Designing a nanobody against a molecular chaperone from Bacilli

The target was a molecular chaperone from Bacilli, possibly a single domain of it: MKINITKLGLRKKSAEVKTTVGVVEKAQNLQIQLLKSDAVDFTNDDPLAVLETQKKMVQGLLQFMIDIFKLSDKEVEKIKSTLDFTDFQNFMAYVLFRFQGMSDEDWETVTKQQTEESADPKESN

The starting nanobody, numbered sequentially rather than by an antibody scheme: EVQLVESGGGLVQPGGSLRLSCAASGFDFRFLPMSWVRQAPGKGLEWIGRIAFGDLTVYNPSLESLVTISRDNSKNTLYLQMNSLRAEDTATYYCARPRTILSFFSRDSLAYWGQGTTVTVSS

Computed backbone of the complex, before any changes:
Amino acid sequence: MKINITKLGLRKKSAEVKTTVGVVEKAQNLQIQLLKSDAVDFTNDDPLAVLETQKKMVQGLLQFMIDIFKLSDKEVEKIKSTLDFTDFQNFMAYVLFRFQGMSDEDWETVTKQQTEESADPKESN
Amino acid sequence: EVQLVESGGGLVQPGGSLRLSCAASGFDFRFLPMSWVRQAPGKGLEWIGRIAFGDLTVYNPSLESLVTISRDNSKNTLYLQMNSLRAEDTATYYCARPRTILSFFSRDSLAYWGQGTTVTVSS
């Protein structure tokens, strides 16, 4: 599977990722953890437990990125020092949706629609 | 414009079953995660579960054995199947959608809500 990695700020602009059973399983586990994060947000949970959950999720996403793109220590150091955290979150959301079978065209459609919605007044509720 | 409309609420007897629907319009339903949330009278919001692309579902552990979330992308409709209903399941049930698929560490992720449908479990 070919993934656009331009947002990482590296020399290469795309990466070929092998969709092995192990890689797909790791991607699915991360997606499940992301979906469960709302349960923590809706319960009046301990703030420390919330922070620990978020920390583990960030560490898991970062390690997954390093593994699937086969990033060198120098590339990892550059990403950690230059990539804004919001851009990291958006990039990993893109990666995980590609593993769910979404195309680059599907992603562009959804992100364009969400940008347009953010410009409009909230009309529900 | 984004619209979410719940239906299928009503009066049921304890031990009964009920299926709620959420009709969605104004967005591409296929790719956005959708949630069910409920509010019992005089109580706070309680998260029931979420369904994402590929019908991947997660549930509140306390409700997991009682509920099933599904959707039909061809009808832009989200479903909540509830079984073995108890008086404590009396609540207003809402479907909700996040503002964006890009934000996944925000407590305010559910930006669009329906009006709700009321379920009353009473003999």

All structures and binding effects described here came from computation, and none was measured.

1. The first step combined Gly26 to Arg in CDR1 with Arg97 to Asn, Phe104 to Val and Tyr112 to Thr in CDR3. It was a predicted loss, so the starting design remained the incumbent. The variant could not be placed reliably on the target. Originally, Arg97 had formed a salt bridge with target Glu117, and Phe104 had rested against target Leu34, Leu61 and Gln89. Removing either the charge or the large ring may have contributed.

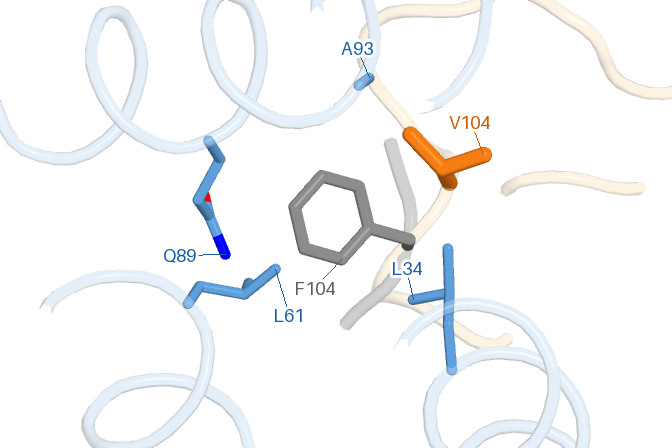
Phe104 to Val, with the old side chain in gray, the new one in orange, and target Leu34, Leu61, Gln89 and Ala93 in blue. Dashes in these pictures mark polar contacts in a single prediction; the text follows the consensus of the predictions, so the two can differ.

2. Leu102 to Phe, alone in CDR3, was a predicted gain and became the incumbent. Leucine had lain against target Asn90 and Trp107, whereas phenylalanine met target Leu34, Ala93 and Phe97. The larger ring plausibly reached more nonpolar surface on these helices. Binder Phe53 also gained contact with target Phe97, and binder Arg50 hydrogen-bonded to the backbone of target Leu35.

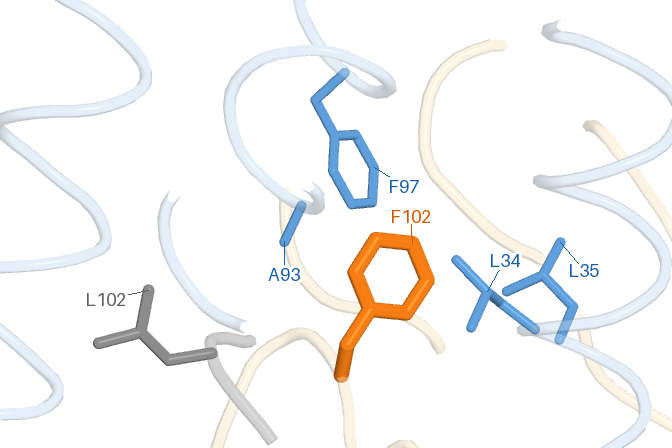
Leu102 to Phe near target Leu34, Leu35, Ala93 and Phe97, with the old binder overlaid on the new pose.

3. Ala52 to Val and Phe53 to Gln, both in CDR2, were far inferior by the score and were discarded. Valine stayed on target Leu35, as alanine had. Phe53 had covered target Phe97, Gln100, Gly101 and Met102, but glutamine kept only Gln100, and hydrogen bonds from binder Ser35 and Trp47 to target Asp38 disappeared. A polar amide may have suited this partly greasy patch poorly, although valine's bulk could also have mattered.

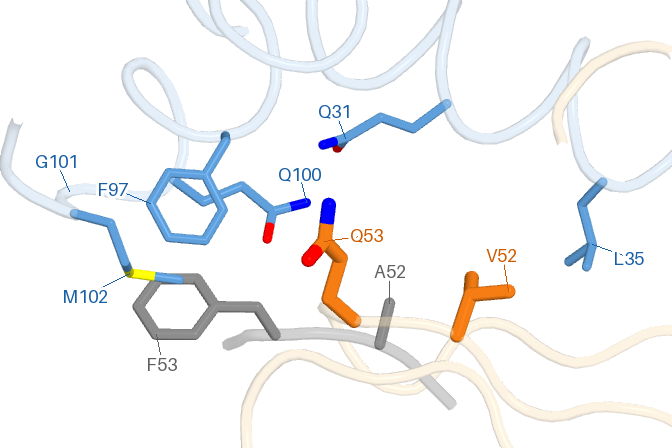
Phe53 to Gln and Ala52 to Val beside target Leu35, Phe97, Gln100 and Met102.

4. CDR3 received Ile101 to Glu, Phe105 to Thr, Ser106 to Leu and Tyr112 to Asn. The predicted loss was large, and the incumbent stayed. No dependable model of the complex emerged. Ile101 had sat among target Phe97, Trp107 and Val110, where burying a carboxylate would probably be costly, and threonine removed the ring that had contacted target Gln54 and Phe85.

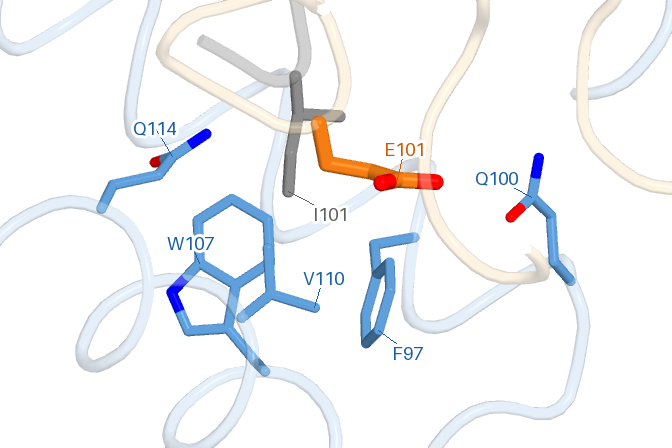
Ile101 to Glu with target Phe97, Trp107, Val110 and Gln114.

5. Phe31 to Tyr in CDR1 and Leu56 to Ile in CDR2 proved inferior by the score and were not kept. Position 56 touched target Leu35 either way. Tyrosine retained phenylalanine's contacts with target Met102 and Val110 but not Asp106, so its hydroxyl brought no evident benefit. Binder Ser35 and Trp47 also lost their hydrogen bonds to target Asp38, suggesting that even conservative substitutions could shift the wider fit.

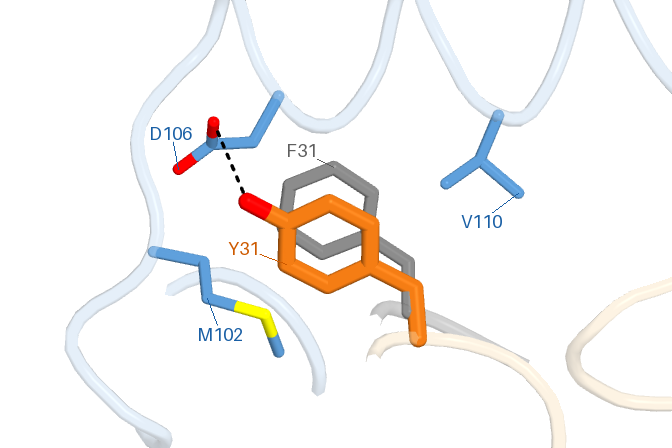
Phe31 to Tyr next to target Met102, Asp106 and Val110.

6. Arg99 to Asn, Phe105 to Leu, Ser106 to Gly and Asp108 to Gly, all in CDR3, gave a predicted loss and were dropped. Leucine exchanged the ring's packing against target Gln54 and Phe85 for a backbone hydrogen bond to Gln54 and contact with Gln89. Gly106 gave up serine's contact with target Val40, while positions 99 and 108 remained marginal. The smaller side chain at 105, or a loop loosened by glycines, might have been responsible.

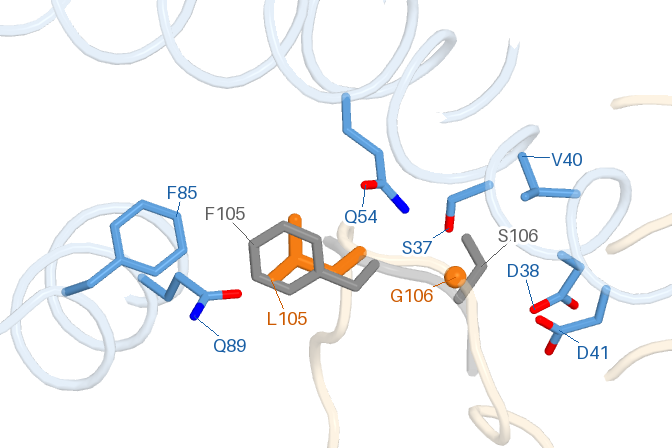
Phe105 to Leu and Ser106 to Gly with target Val40, Asp41, Gln54, Phe85 and Gln89.

7. This step made Leu32 to His in CDR1, Phe53 to Trp in CDR2, and Arg99 to His and Ser106 to Gly in CDR3. By the score it was inferior, and the incumbent held. The histidines only grazed the target, like their predecessors. Tryptophan kept target Gln100 and Met102 but, despite its size, missed Phe97 and Gly101. Hydrogen bonds to target Leu35, Asp38 and Gln113 vanished elsewhere, so the cost may have been spread across the interface.

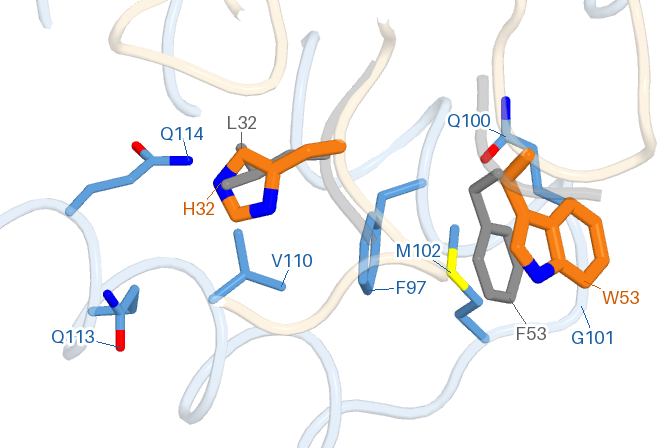
Phe53 to Trp and Leu32 to His with target Phe97, Gln100, Met102, Val110 and Gln114.

8. Phe31 to Tyr in CDR1 was paired with the CDR3 reversion Phe102 to Leu. A large predicted loss followed, and neither was retained. This time tyrosine hydrogen-bonded to target Asp106, while leucine left target Leu34, Ala93 and Phe97 for Asn90 and Trp107. Read alongside step 2, the result suggested that the ring at 102 mattered more than the added hydrogen bond.

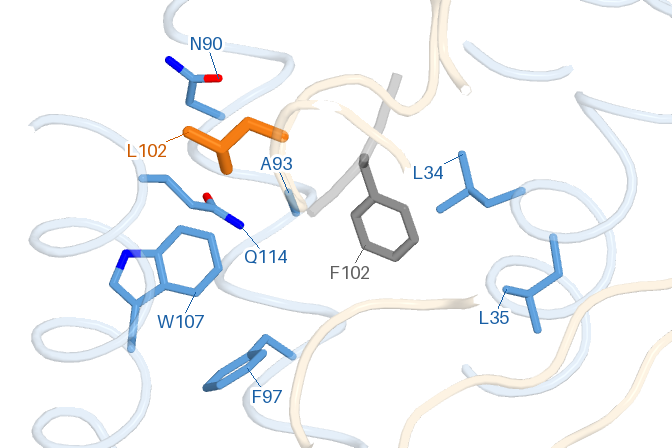
Phe102 to Leu among target Leu34, Asn90, Ala93, Phe97 and Trp107.

9. Phe27 to Ser in CDR1, Ala52 to Phe in CDR2, and Arg99 to Gln and Ser109 to Tyr in CDR3 were far inferior by the score and were set aside. The variant's placement was too uncertain to read contacts from. In the incumbent, Ala52 lay against target Leu35 and Ser109 hydrogen-bonded to target Asp38, while the other substituted residues were peripheral. Aromatic rings may not have fitted where those small side chains had been.

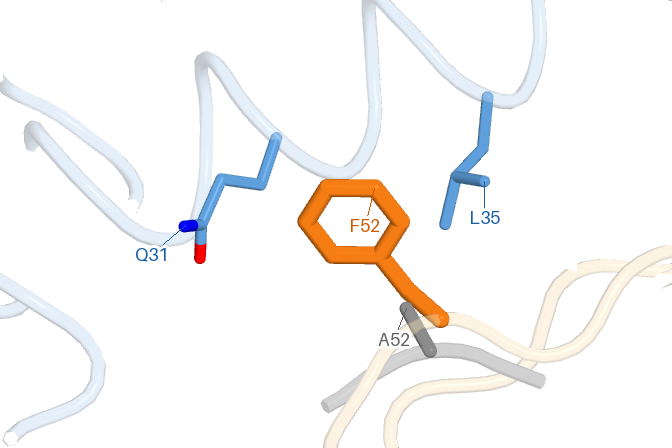
Ala52 to Phe beside target Gln31 and Leu35.

10. Leu32 to Ile in CDR1 came with Phe102 to Ile, Ser106 to Gly and Leu110 to Val in CDR3. The result was a predicted loss, leaving the incumbent unchanged. Like leucine, Ile102 contacted target Asn90 and Trp107 instead of Leu34, Ala93 and Phe97. Binder Val110 held target Phe42 but lost Asp38, Gly106 lost target Val40, and position 32 stayed marginal. Shortening several side chains probably thinned the packing.

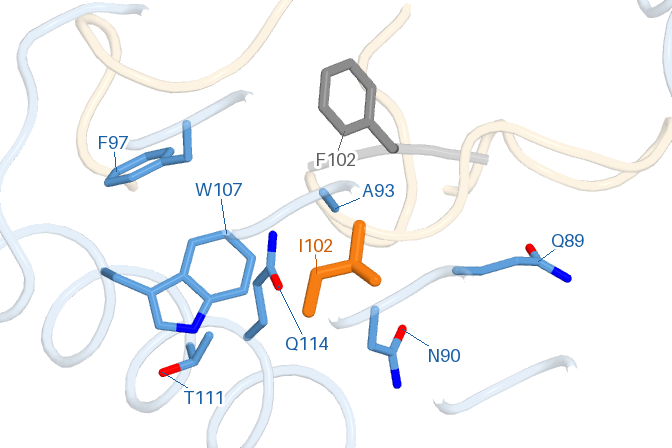
Phe102 to Ile with target Asn90, Ala93, Phe97 and Trp107.

11. Phe31 to Leu in CDR1, with Thr100 to Asn and Ala111 to Arg in CDR3, was superior by the score, and all were carried forward. Leucine kept target Asp106 and Val110 and traded Met102 for Thr109. Asn100 settled against target Gln114, which threonine had only brushed. Where alanine had made no lasting contact, Arg111 formed a salt bridge with target Glu123, and binder Arg30 gained one with target Asp106. Better charge pairing was a plausible explanation, though no substitution was tested alone.

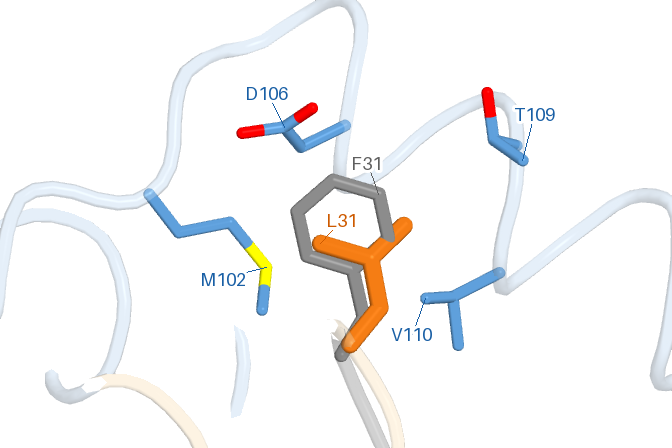
Phe31 to Leu near target Met102, Asp106, Thr109 and Val110.

12. Phe27 to Asn and Leu31 to His in CDR1 joined Phe105 to Trp and Arg111 to Gln in CDR3. They produced a large predicted loss and were rejected. Neutral glutamine lost the salt bridge to target Glu123. Histidine contacted target Met102 and Val110 but left Asp106 and Thr109, and binder Arg30 lost its salt bridge too. Tryptophan swapped target Gln89 for Met57, and position 27 remained peripheral. The broken charge pairs seemed a likely contributor.

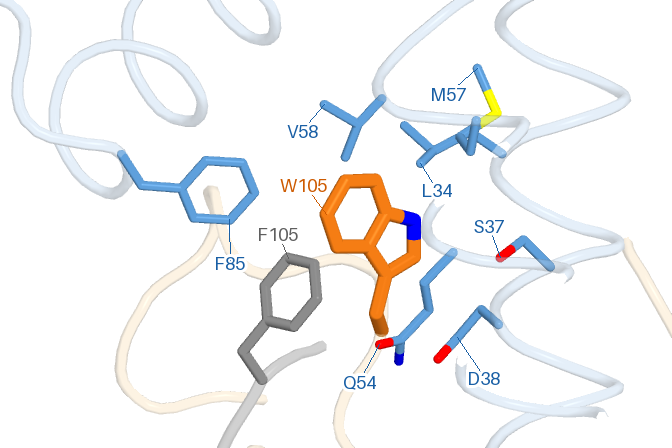
Phe105 to Trp near target Gln54, Met57, Val58 and Phe85, with the old binder overlaid on the new pose.

13. Arg111 to Ser and Tyr112 to Gly, at the end of CDR3, were far inferior by the score, so the incumbent stood. Arg111 had paired with target Glu123, and Tyr112 had both packed against and hydrogen-bonded to target Glu117. Neither replacement held a stable contact. This acidic stretch of the target apparently favored long side chains able to donate hydrogen bonds.

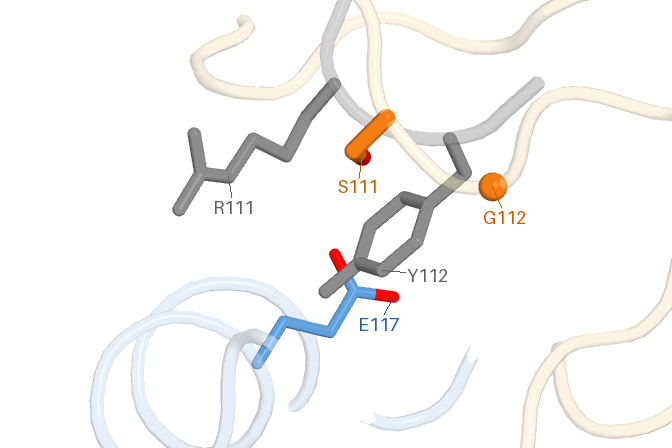
Arg111 to Ser and Tyr112 to Gly near target Glu117, with the old binder overlaid on the new pose.

14. Leu31 to Phe in CDR1, with Ile101 to Pro and Phe104 to Leu in CDR3, brought a large predicted loss and was not adopted. Proline abandoned target Phe97, Trp107 and Val110 and lost the backbone hydrogen bond to Gln114, possibly because it lacks an amide hydrogen. Phe31 and Leu104 still packed against the target, but framework Val37 and Leu45 came away from target Phe42. A reshaped CDR3 may have altered how the whole nanobody sat.

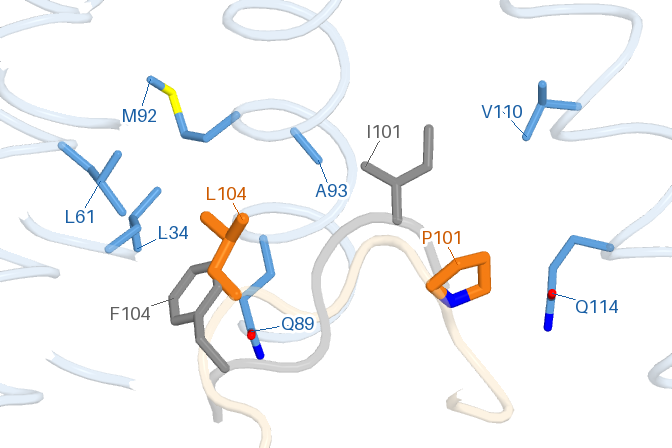
Phe104 to Leu and Ile101 to Pro with target Leu34, Leu61, Gln89, Val110 and Gln114.

15. Ser106 to Arg, alone in CDR3, left the score essentially level, and the incumbent kept its serine. Both residues merely skimmed target Asp41. The position probably faced enough solvent to accommodate a long, charged side chain, but having an acidic residue nearby did not produce a salt bridge.

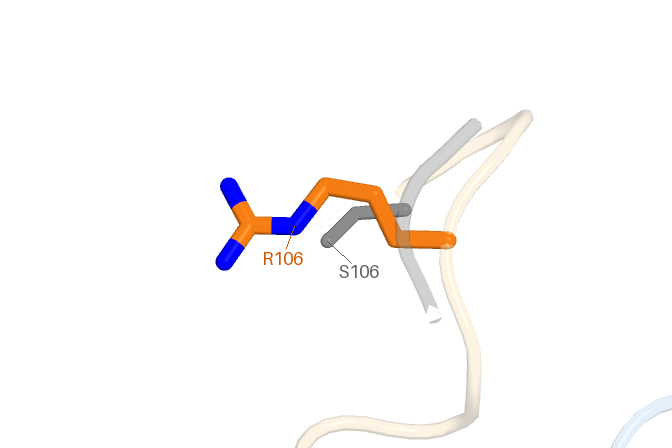
Ser106 to Arg, with no target residue near enough to be drawn.

16. Arg99 to Leu, Asn100 to Ser, Ile101 to Gly and Phe104 to His were made together in CDR3. The design was far inferior by the score and went no further. Leu99 lost arginine's salt bridge to target Glu123, and glycine gave up isoleucine's packing against target Phe97, Trp107 and Val110. Histidine kept target Leu34 but lost Met57, Leu61 and Gln89. New hydrogen bonds, from Ser100 to target Glu117 and from His104 to target Ser37, apparently could not compensate.

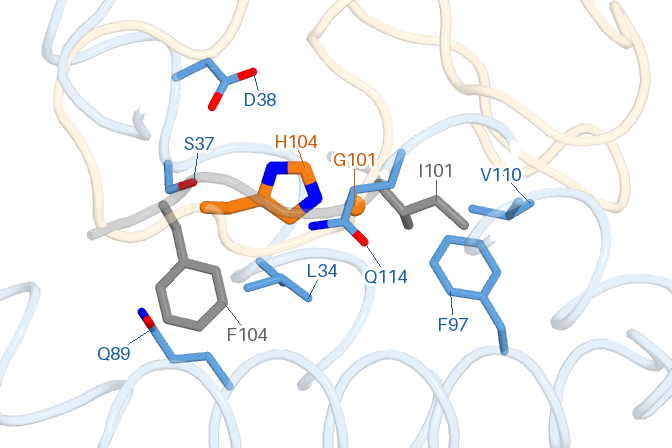
Phe104 to His and Ile101 to Gly with target Leu34, Ser37, Phe97, Val110 and Gln114.

17. Phe53 to Pro in CDR2 and Asp108 to Gly in CDR3 yielded a predicted gain and formed the new incumbent. Proline retained target Gln100 and Met102 while releasing Phe97 and Gly101. Asp108 had lacked a consistent partner, but glycine made a backbone hydrogen bond to target Asp41. Binder Leu56 also gained target Ile32, and binder Phe104 traded target Met57 for Met92. Removing a negative charge near Asp41 may have helped, as may a compact, nonpolar residue at 53.

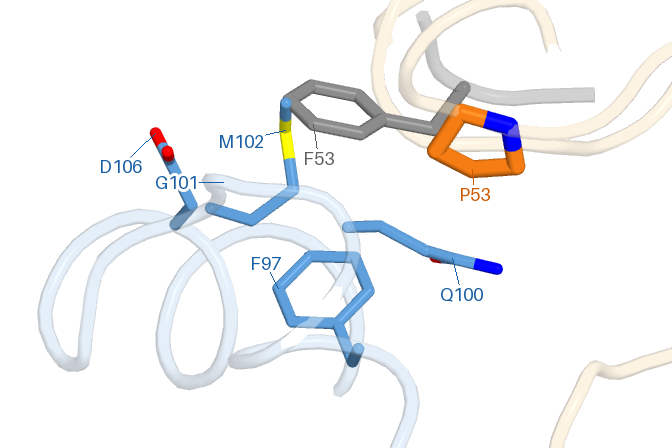
Phe53 to Pro beside target Phe97, Gln100, Gly101 and Met102.

18. Leu32 to Tyr in CDR1 accompanied Phe102 to Met, Ser103 to Gln and Arg107 to His in CDR3. The combination was superior by the score and was kept. Tyrosine added target Gln113 to the existing Val110 contact. Phe102 had by then shifted onto target Asn90, Trp107, Thr111 and Gln114; methionine kept these, added Val110 and formed a backbone-to-backbone hydrogen bond with Asn90. Positions 103 and 107 stayed marginal, and binder Ile101 lost target Trp107. Methionine's flexible length or tyrosine's reach could have explained the gain.

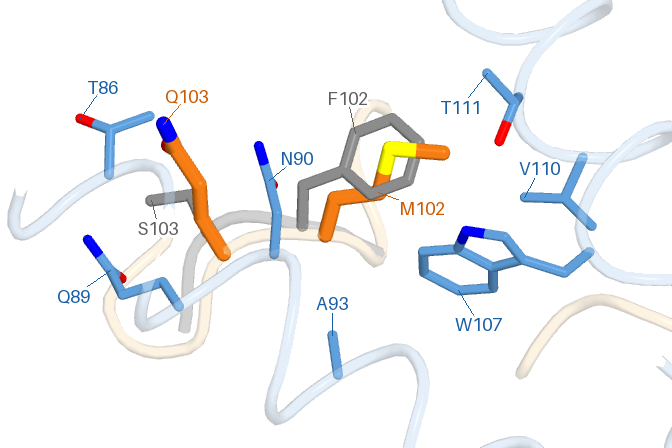
Phe102 to Met and Ser103 to Gln with target Thr86, Gln89, Asn90, Trp107, Val110 and Thr111.

The best design came from step 18 and combined the substitutions retained from steps 11, 17 and 18, with methionine replacing the phenylalanine of step 2. It was a large predicted gain over the start, with a confidently modelled interface: EVQLVESGGGLVQPGGSLRLSCAASGFDFRLYPMSWVRQAPGKGLEWIGRIAPGDLTVYNPSLESLVTISRDNSKNTLYLQMNSLRAEDTATYYCARPRNIMQFFSHGSLRYWGQGTTVTVSS

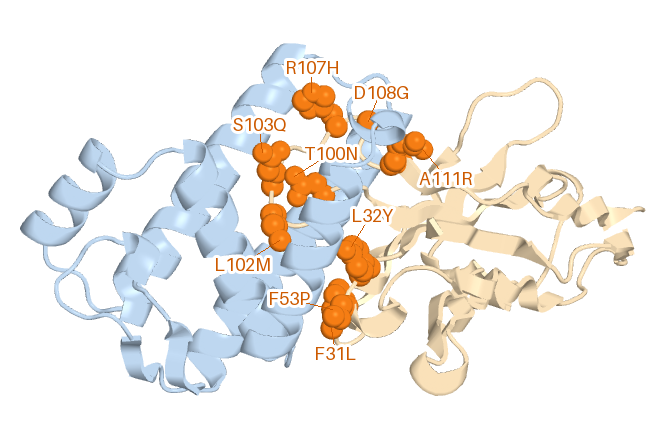
The whole final complex, with the target in pale blue, the binder in pale orange and side chains that differ from the start as orange spheres.

For this target, the predictions favored a hydrophobic CDR3 core: Ile101 against target Val110, Phe104 against target Leu34, Leu61 and Met92, and Phe105 against target Met57 and Val58. At binder position 102 they preferred phenylalanine to leucine, the only gain isolated by a single substitution, and the best combination carried methionine. Framework Val37, Leu45, Trp47 and Trp113, never varied, gathered around target Phe42 with CDR3 Leu110. A small Ala52 and aliphatic Leu56 and Val58 covered target Leu35, while Leu31, Tyr32 and Pro53 covered the surface around target Met102 and Val110.

Around that packing, the predictions favored partners for the target's acidic residues: binder Arg30 for Asp106, Arg50 for Asp38, Arg97 and Tyr112 for Glu117, Arg111 for Glu123, and the Gly108 backbone for Asp41. They disfavored designs with glutamate, proline or glycine at binder position 101, replacements for Phe104 or Phe105, added bulk at 52 or 109, tyrosine or histidine at 31, glutamine or tryptophan at 53, or removal of Arg111 or Tyr112. Those substitutions came in groups, so each caution remained an inference.